# A nanobody against a Chromatiaceae cupin

The starting design was a nanobody that sat across the strands of a cupin type-2 domain-containing protein from Chromatiaceae, touching it with all three CDR loops. Every structure and binding effect described here was computed, not measured.

Target sequence: MARYAAQADQLVAGRKSMGGCILSPLAGEAGIGALVYPDFPFHTYSISNATWYQFMQIEHWHSERDGLLCEAAMRRKLEHRGYAVSRYDYAPGTFFPEHDHAVDKIDGLLSGRLRITMSGQEAVLEPGDMILVPKHVTHTTEVVGEETAVSLDAVRIR

Starting nanobody: QVQLVESGGGLVQAGGSLRLSCAVSGRTSSINFAGWFRQAPGKEREFVATIRWSGGPTLYADSVKGRFTISRDTAKNMVFLQMNSLKIEDTALYYCAVHVDNGPFNPYKPDDYDYWGQGTQVTVSS

Modelled complex:
């Protein structure tokens, strides 16, 4: 048993040595842009029992456009959009119950999987996904699967 | 290196309130989470509350929800725990802790926190 741990370490080291980037394309085999939620305004016309349509705005990483997915590249993209970026590494099973923020945020995922729930809608982010979390919108976040979720927390500064 | 010093503990009657403070010094620009844990005699250290340093979320143990409020002042590098409606079972040594390293982190787990204070005693009498 102990003799085989060295090969697992080499695989992890390969991920961490990719030009200062920490993400392995192994999770990115999902060249699946299929989980795109449509952009709809949250709006209900003039009725006494208001019904809100809530949708999630999720952007996918495309290596031809964006370069190799890594922390430096995603951070640079988010900073160019006027966000201040912090990195967080969350262990499997970590759960943040309902909360909101006073500023617009983007959650960008570098590895692992995050389940995000907003107003009864749910999405599972894959590596390379960035989700807009508008200010004052109540949401939950959960690390799913068995991998650490490495995320960039981008807070609007302008 | 990060140092933490708790204060504000003491003896208080059930139903009363206390406010704990934790002064964080050293390389504080790397704080990710700051939280409070407690340990009663003969028991394991248990999670009380934690806060993400860059802004929300806050997390609470079920036993303290609605009674305790965690906050922080990033300009002064302070962490606070406002404890209201105190109960006898809240009697414990209260520790401040921070997470500063990269790597797998679960905010509920004491073992995932990197630096700890010495603790401040809270004793709730009937």
């Amino acid at each position: 048993m102990a003799r085989y741990a060295a090969q697992a370490d080499q695989l992890v080291a390969g991920r961490k040595s990719m030009g200062g980037c920490i993400l392995s394309p192994l999770a990115g085999e999902a060249g699946i842009g299929a989980l795109v939620y449509p952009d709809f305004p949250f709006h209900t016309y003039s009725i006494s029992n208001a019904t809100w349509y809530q949708f999630m705005q999720i952007e996918h990483w495309h290596s031809e456009r964006d370069g190799l997915l890594c922390e430096a590249a995603m951070r640079r993209k988010l900073e160019h959009r006027g966000y201040a970026v912090s990195r967080y590494d969350y262990a499997p099973g970590t759960f943040f119950p309902e909360h909101d923020h006073a500023v617009d945020k983007i959650d960008g995922l570098l590895s692992g999987r995050l389940r995000i729930t907003m107003s009864g809608q749910e999405a599972v982010l894959e590596p390379g996904d960035m989700i807009l979390v508008p200010k004052h919108v109540t949401h939950t976040t959960e690390v799913v699967g068995e991998e650490t979720a490495v995320s960039l927390d981008a807070v609007r500064i302008r | 290196q990060v140092q933490l010093v708790e204060s504000g503990g003491g003896l208080v009657q059930a139903g009363g309130s206390l406010r704990l403070s934790c002064a964080v010094s050293g390389r504080t620009s790397s704080i990710n989470f700051a939280g409070w844990f407690r340990q009663a005699p003969g028991k394991e250290r248990e999670f009380v509350a934690t806060i993400r340093w860059s802004g929300g979320p806050t997390l609470y143990a079920d036993s303290v929800k609605g009674r305790f409020t965690i906050s922080r002042d990033t300009a002064k590098n302070m962490v606070f725990l406002q404890m209201n409606s105190l109960k006898i079972e809240d009697t414990a040594l209260y520790y401040c802790a921070v997470h500063v390293d990269n790597g797998p982190f679960n905010p509920y787990k004491p073992d995932d926190y990197d630096y700890w204070g010495q603790g401040t005693q809270v004793t709730v009498s009937s």

Residues are numbered sequentially along each chain, not by an antibody scheme. In CDR1, Asn32 rested on target Tyr88, and Phe33 nestled against target Tyr88, Tyr90 and Phe96. In CDR2, Arg52 and Ser54 reached target Tyr88 and Asp153, while Pro57 and Leu59 covered a patch around target Phe96. CDR3 ran along the target from Asp89 to Phe96, hydrogen-bonding to its backbone.

Each round made replacements in the parent, the best design up to that point.

## Round 1

With Pro57Val + Leu59Trp + Gly103Glu, predicted affinity fell sharply, so the parent stayed. Binder Pro57 had lain against target Phe96 and His99, and Leu59 against target Phe96 and Pro97. Tryptophan may have been too bulky there, or glutamate repelled by target Asp89, but the variant had no reliable pose in which to check.

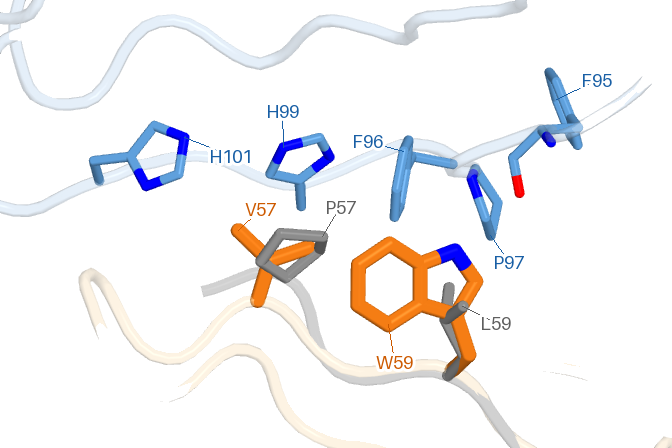
Leu59Trp and Pro57Val overlaid on the parent's pose, with old side chains in gray, new ones in orange, and target residues including Phe96, Pro97 and His99 in blue. Throughout, dashed lines are the polar contacts of just the one model drawn; a bond that most other predictions lack is treated as absent in the text.

## Round 2

The predicted effect of Asn32Pro + Phe33Tyr + Phe105Leu was strongly negative, and the set was dropped. No trustworthy complex emerged. Proline may have distorted CDR1, and tyrosine added a hydroxyl where binder Phe33 had met the target's aromatic rings. Burying a polar group without a partner is generally costly.

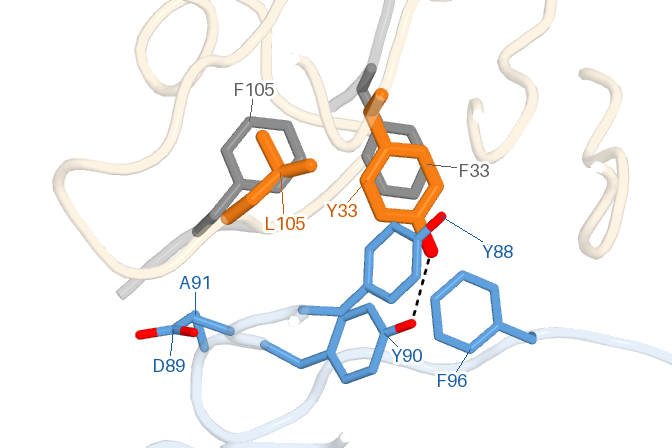
Phe33Tyr and Phe105Leu, with target Tyr88, Asp89, Tyr90, Ala91 and Phe96.

## Round 3

Asn32Met + Leu59Glu + Asn102Arg greatly decreased predicted affinity and was set aside. The new contacts could not be established. One suspect was glutamate, which put a charge where binder Leu59 had covered the nonpolar target residues Phe96 and Pro97.

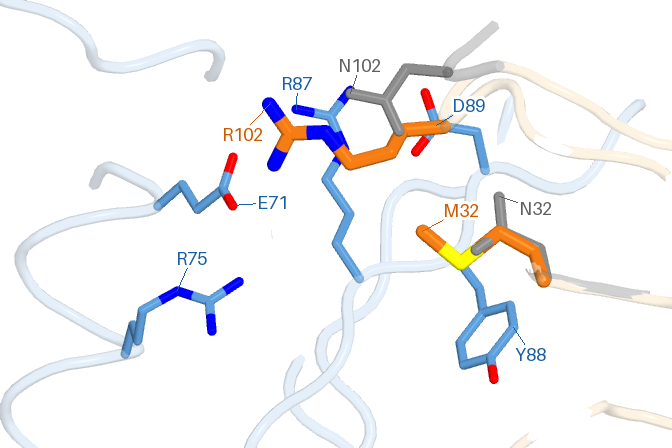
Asn102Arg and Asn32Met on the parent's pose, near target Arg87, Tyr88 and Asp89.

## Round 4

Next came Pro57Thr + Asn102Ala + Pro104Ser, and predicted affinity fell far below the parent's. Binder Pro57 had rested on target Phe96 and His99, and Pro104 on target Ala91 and Thr148. Trading both rings for polar side chains may have cost rigidity as well as packing, though the variant's placement was uncertain.

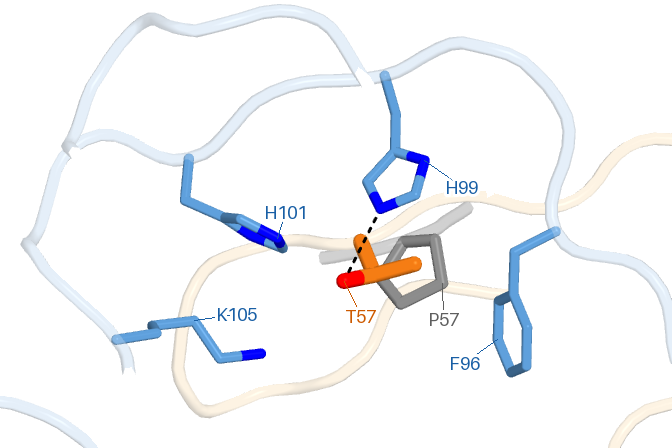
Pro57Thr beside target Phe96, His99 and His101.

## Round 5

Arg52Tyr + Gly55Asp + Pro104Ala had a large negative predicted effect and was discarded, with no dependable pose. Binder Arg52 had leaned on target Tyr88, hydrogen-bonded to Tyr90 and formed a salt bridge with Asp153. Tyrosine cannot supply that positive charge, and a new aspartate nearby may have made the acidic target residue harder still to accommodate.

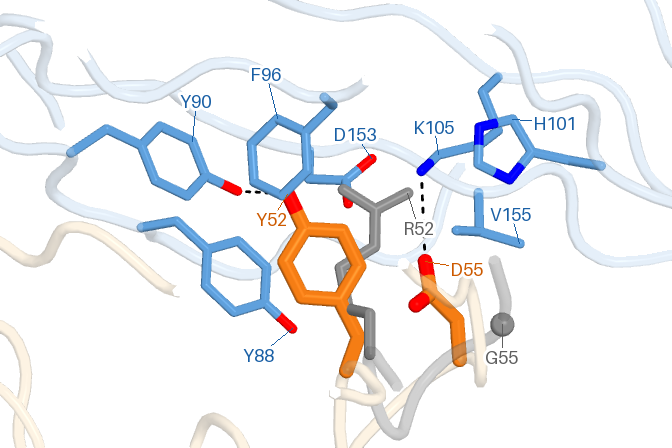
Arg52Tyr and Gly55Asp among target Tyr88, Tyr90, His101, Lys105 and Asp153.

## Round 6

Predicted affinity decreased steeply with Arg52Leu + Gly103Glu + Pro104Ala, leaving the parent in place. The variant could not be positioned with confidence. Leucine removed the binder's charged partner for target Asp153, and glutamate replaced a glycine that had grazed target Asp89. Either could have spoiled the electrostatic match.

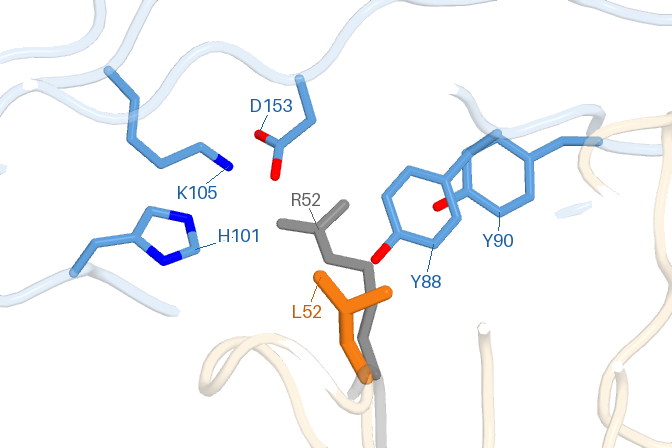
Arg52Leu on the parent's pose, with target Tyr88, Tyr90 and Asp153.

## Round 7

For Asn102Trp + Pro104Ser + Asn106Phe, the predicted effect was heavily negative, and nothing was kept. Binder Asn102 had only brushed target Arg87 and Asp89, and Asn106 target Ala91 and Thr94. Light contact need not mean room for a large ring, although without a credible pose, crowding remained a guess.

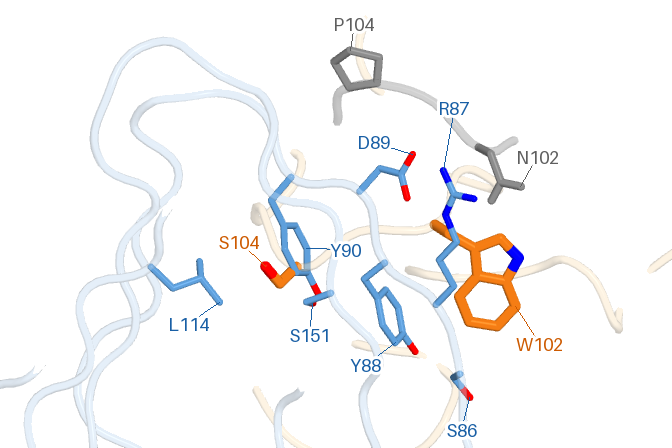
Pro104Ser and Asn102Trp superimposed on the parent's pose, along target Arg87, Tyr88, Asp89 and Tyr90.

## Round 8

Arg52Ile + Leu59Ile + Asn106Tyr brought a large fall in predicted affinity and was rejected. Its binding geometry was unresolved. Isoleucine at binder position 52 could not form the salt bridge to target Asp153, a plausible cause, but altered branching at 59 or a tyrosine beside target Thr94 could also have contributed.

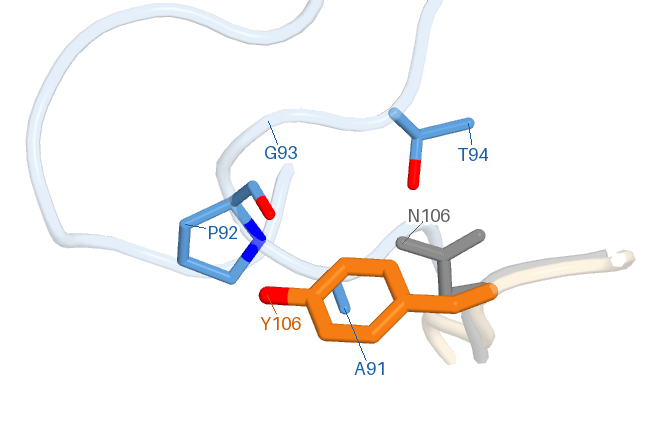
Asn106Tyr on the parent's pose, beside target Ala91, Pro92, Gly93 and Thr94.

## Round 9

After Asn32Gly + Asn102Arg + Lys109Asn, predicted affinity decreased greatly, and the parent stood. Glycine removed the side chain that had rested on target Tyr88, and arginine brought positive charge near target Arg87. Binder Lys109 had made no lasting contact. With no convincing complex, the cause stayed open.

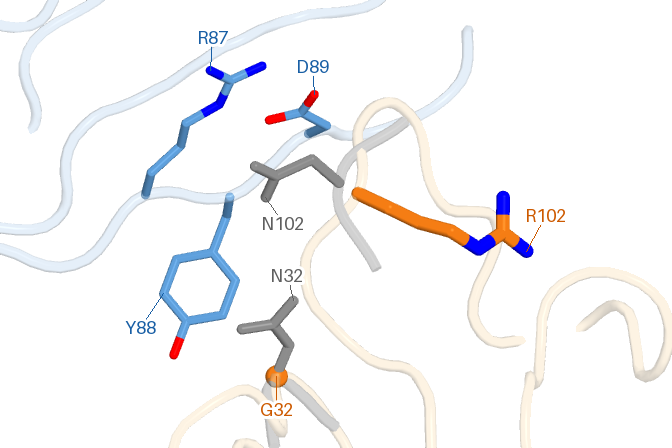
Asn102Arg and Asn32Gly laid over the parent's pose, with target Arg87, Tyr88 and Asp89.

## Round 10

The predicted effect of Asn102Asp + Gly103Asp + Phe105Leu was severely negative, so none was carried forward. The pose was undetermined, but adjacent aspartates near target Asp89 suggested repulsion. Binder Phe105 had paired its backbone with target Asp89 and Ala91, something leucine could in principle also do.

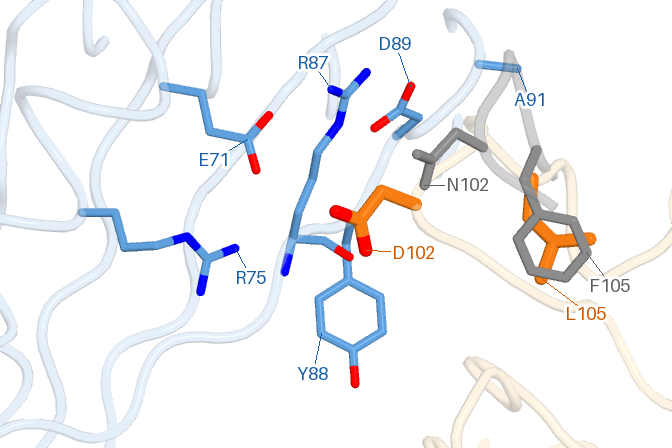
Phe105Leu and Asn102Asp on the parent's pose, near target Arg87, Asp89 and Ala91.

## Round 11

Predicted affinity fell steeply with Pro104Arg + Pro107His + Tyr108Thr, and the starting design remained the parent. Binder Pro104 had sat on target Ala91 and Thr148, Pro107 on target Thr94 and Phe96, and Tyr108 had hydrogen-bonded to the backbone of target Phe95. Replacing them together probably undid the fit of CDR3, and no reliable arrangement took its place.

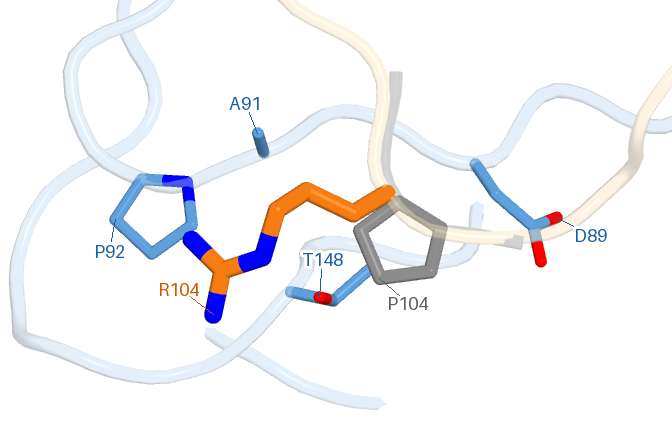
Pro104Arg overlaid on the parent's pose, with target Asp89, Ala91, Pro92 and Thr148.

## Round 12

With Gly55Leu + Pro57Val + Leu59Phe, predicted affinity rose sharply, and the variant became the parent. Binder Gly55 had scarcely reached target His101, whereas leucine lay against target Lys105 and Val155. Phe59 kept the contacts with target Phe96 and Pro97 and extended to His99. Val57 still met target His99 but no longer Phe96.

Elsewhere, binder Phe105 gained a backbone hydrogen bond to target Thr94, and binder Asn106 settled against that same residue, while Ser54 lost its hydrogen bond to target Asp153. Broader nonpolar packing plausibly outweighed that loss, though no single replacement could be credited.

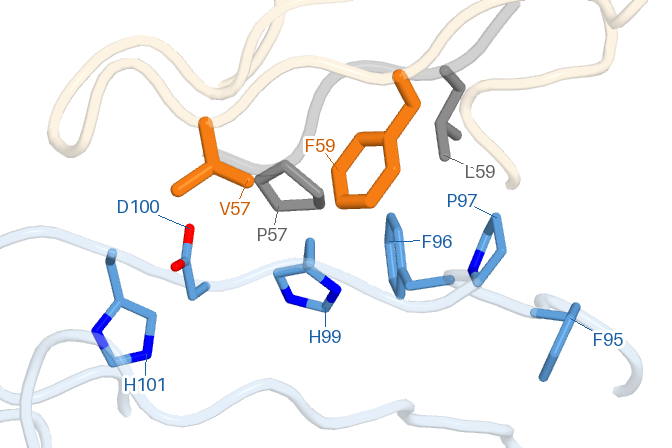
Leu59Phe and Pro57Val, with target Phe96, Pro97 and His99.

## Round 13

Asn32Ile + Arg52Lys + Val57Pro increased predicted affinity, and all three were carried forward. Binder Ile32 stayed on target Tyr88, offering the ring a more hydrophobic surface. Lys52 preserved the packing on target Tyr88 and the salt bridge to Asp153, still close to the like charge of target Lys105. It also hydrogen-bonded to target Tyr90, as arginine had in the starting design but not in the parent.

The restored Pro57 only grazed target His99. Meanwhile, binder Leu55 spread onto target His101 and Val103, and Tyr108 onto target Phe95, while target Tyr88 lost its packing with binder Phe33 and its hydrogen bond with Ser54. The gain may have come from this overall resettling.

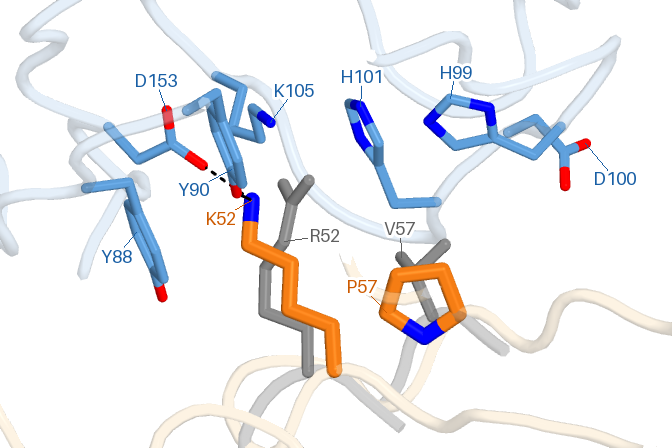
Arg52Lys and Val57Pro, with target Tyr88, Tyr90, His99, Lys105 and Asp153.

## Round 14

Phe33Pro + Pro104Val + Tyr108His had a strongly negative predicted effect and was not kept. No pose could be trusted. Proline removed the aromatic ring that had met target Tyr90 and Phe96, and the other replacements may have disturbed CDR3 where it touched target Ala91, Thr148 and Phe95.

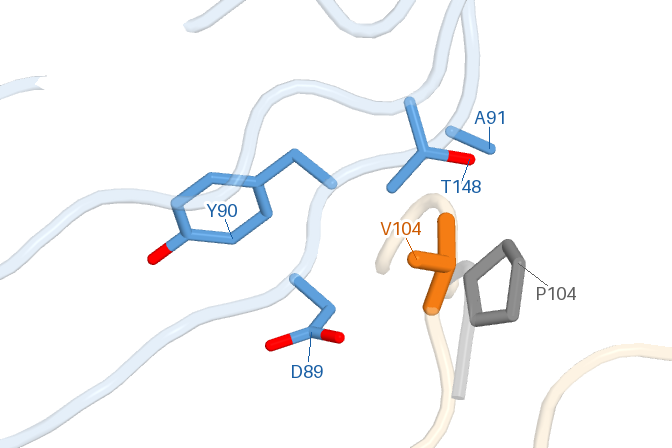
Pro104Val on the parent's pose, beside target Ala91 and Thr148.

## Round 15

Predicted affinity decreased with Lys52Arg + Phe59Leu + Pro104Ala, so the parent held. Binder Arg52 and Ala104 made the same contacts as their predecessors. Leu59, however, no longer reached target His99, and binder Leu55 lost target Val103. That thinner packing may explain the decrease, even though binder Pro57 gained contact with target Phe96 and His99, and Phe105 with target Tyr90.

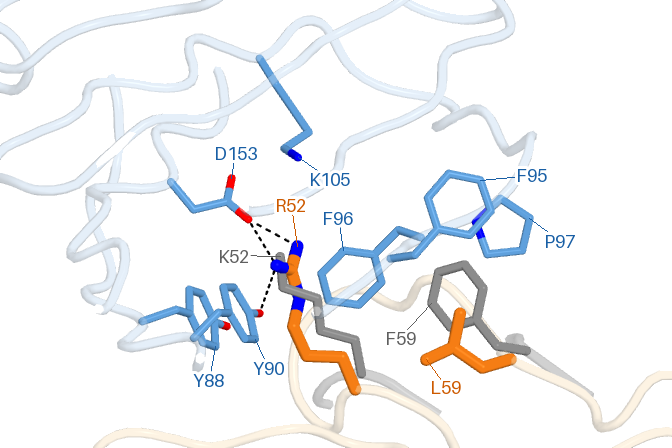
Lys52Arg and Phe59Leu among target Tyr88, Tyr90, Phe96, Pro97 and Asp153.

## Round 16

Leu55Phe + Phe59Arg + Asn106Arg produced a steep fall in predicted affinity and was dropped. Its placement was too uncertain to read contacts from. Phenylalanine may not have fitted where binder Leu55 had sat among target His101, Val103, Lys105 and Val155, and arginine put a charge where Phe59 had covered the target's rings.

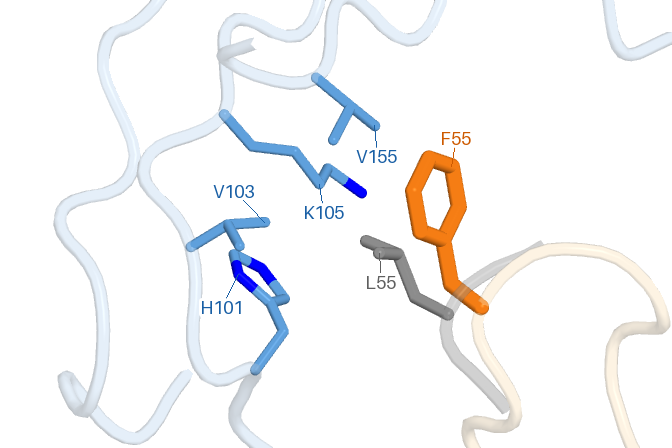
Leu55Phe on the parent's pose, with target His101, Val103, Lys105 and Val155.

## Round 17

For Ile32Val + Ser54Asn + Asp112Ala, the predicted effect was strongly negative, and the parent was retained. Binder Val32 still rested on target Tyr88. Asn54 skimmed that ring, as serine had, along with target Ser86, and binder position 112 had no stable contact before or after. Binder Phe105 lost its backbone hydrogen bond to target Thr94, but such modest changes did not account for so large a fall.

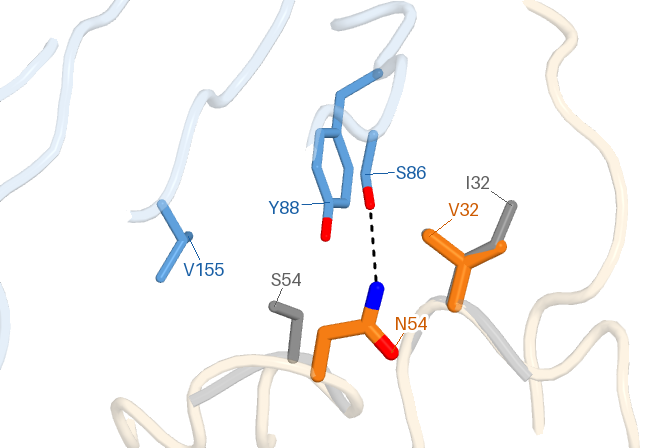
Ile32Val and Ser54Asn, with target Ser86, Tyr88 and Val155.

## The final design and what the target wants

The best design came from round 13. It differed from the start by Asn32Ile + Arg52Lys + Gly55Leu + Leu59Phe, with far higher predicted affinity and a confidently modelled interface.

Final nanobody: QVQLVESGGGLVQAGGSLRLSCAVSGRTSSIIFAGWFRQAPGKEREFVATIKWSLGPTFYADSVKGRFTISRDTAKNMVFLQMNSLKIEDTALYYCAVHVDNGPFNPYKPDDYDYWGQGTQVTVSS

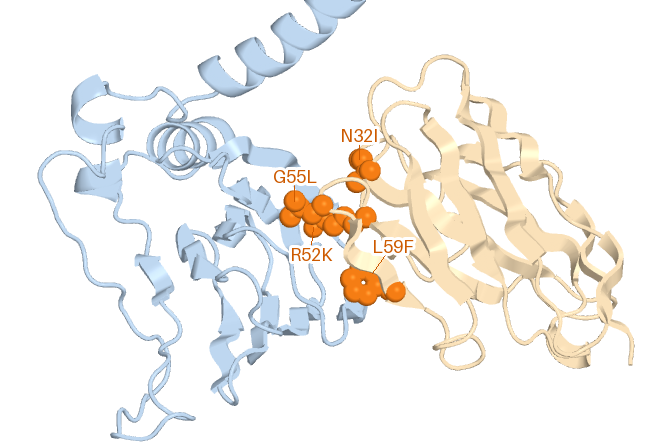
The whole final complex, with the target in pale blue, the binder in pale orange and the side chains that differ from the start as orange spheres.

The predictions favored hydrophobic packing around a salt bridge. At binder position 52, that meant a positive side chain for target Asp153, with lysine in the best design and arginine making similar contacts. Around it they favored leucine at 55 for target His101, Val103, Lys105 and Val155, and phenylalanine at 59 for target Phe96, Pro97 and His99. In CDR1, the preferred combination put isoleucine at 32 on target Tyr88 and kept Phe33 against target Tyr90 and Phe96.

They also favored leaving CDR3 intact, with rigid prolines at 104 and 107, backbone pairing at Phe105, a compact Asn106 on target Thr94, and Tyr108 bonded to the backbone of target Phe95.

The predictions went against sets that removed the charge at binder position 52, put a charge at 59, placed an acid at 103 near target Asp89, or added bulk at 106. Because replacements always came in groups, these preferences for individual positions remained inferences.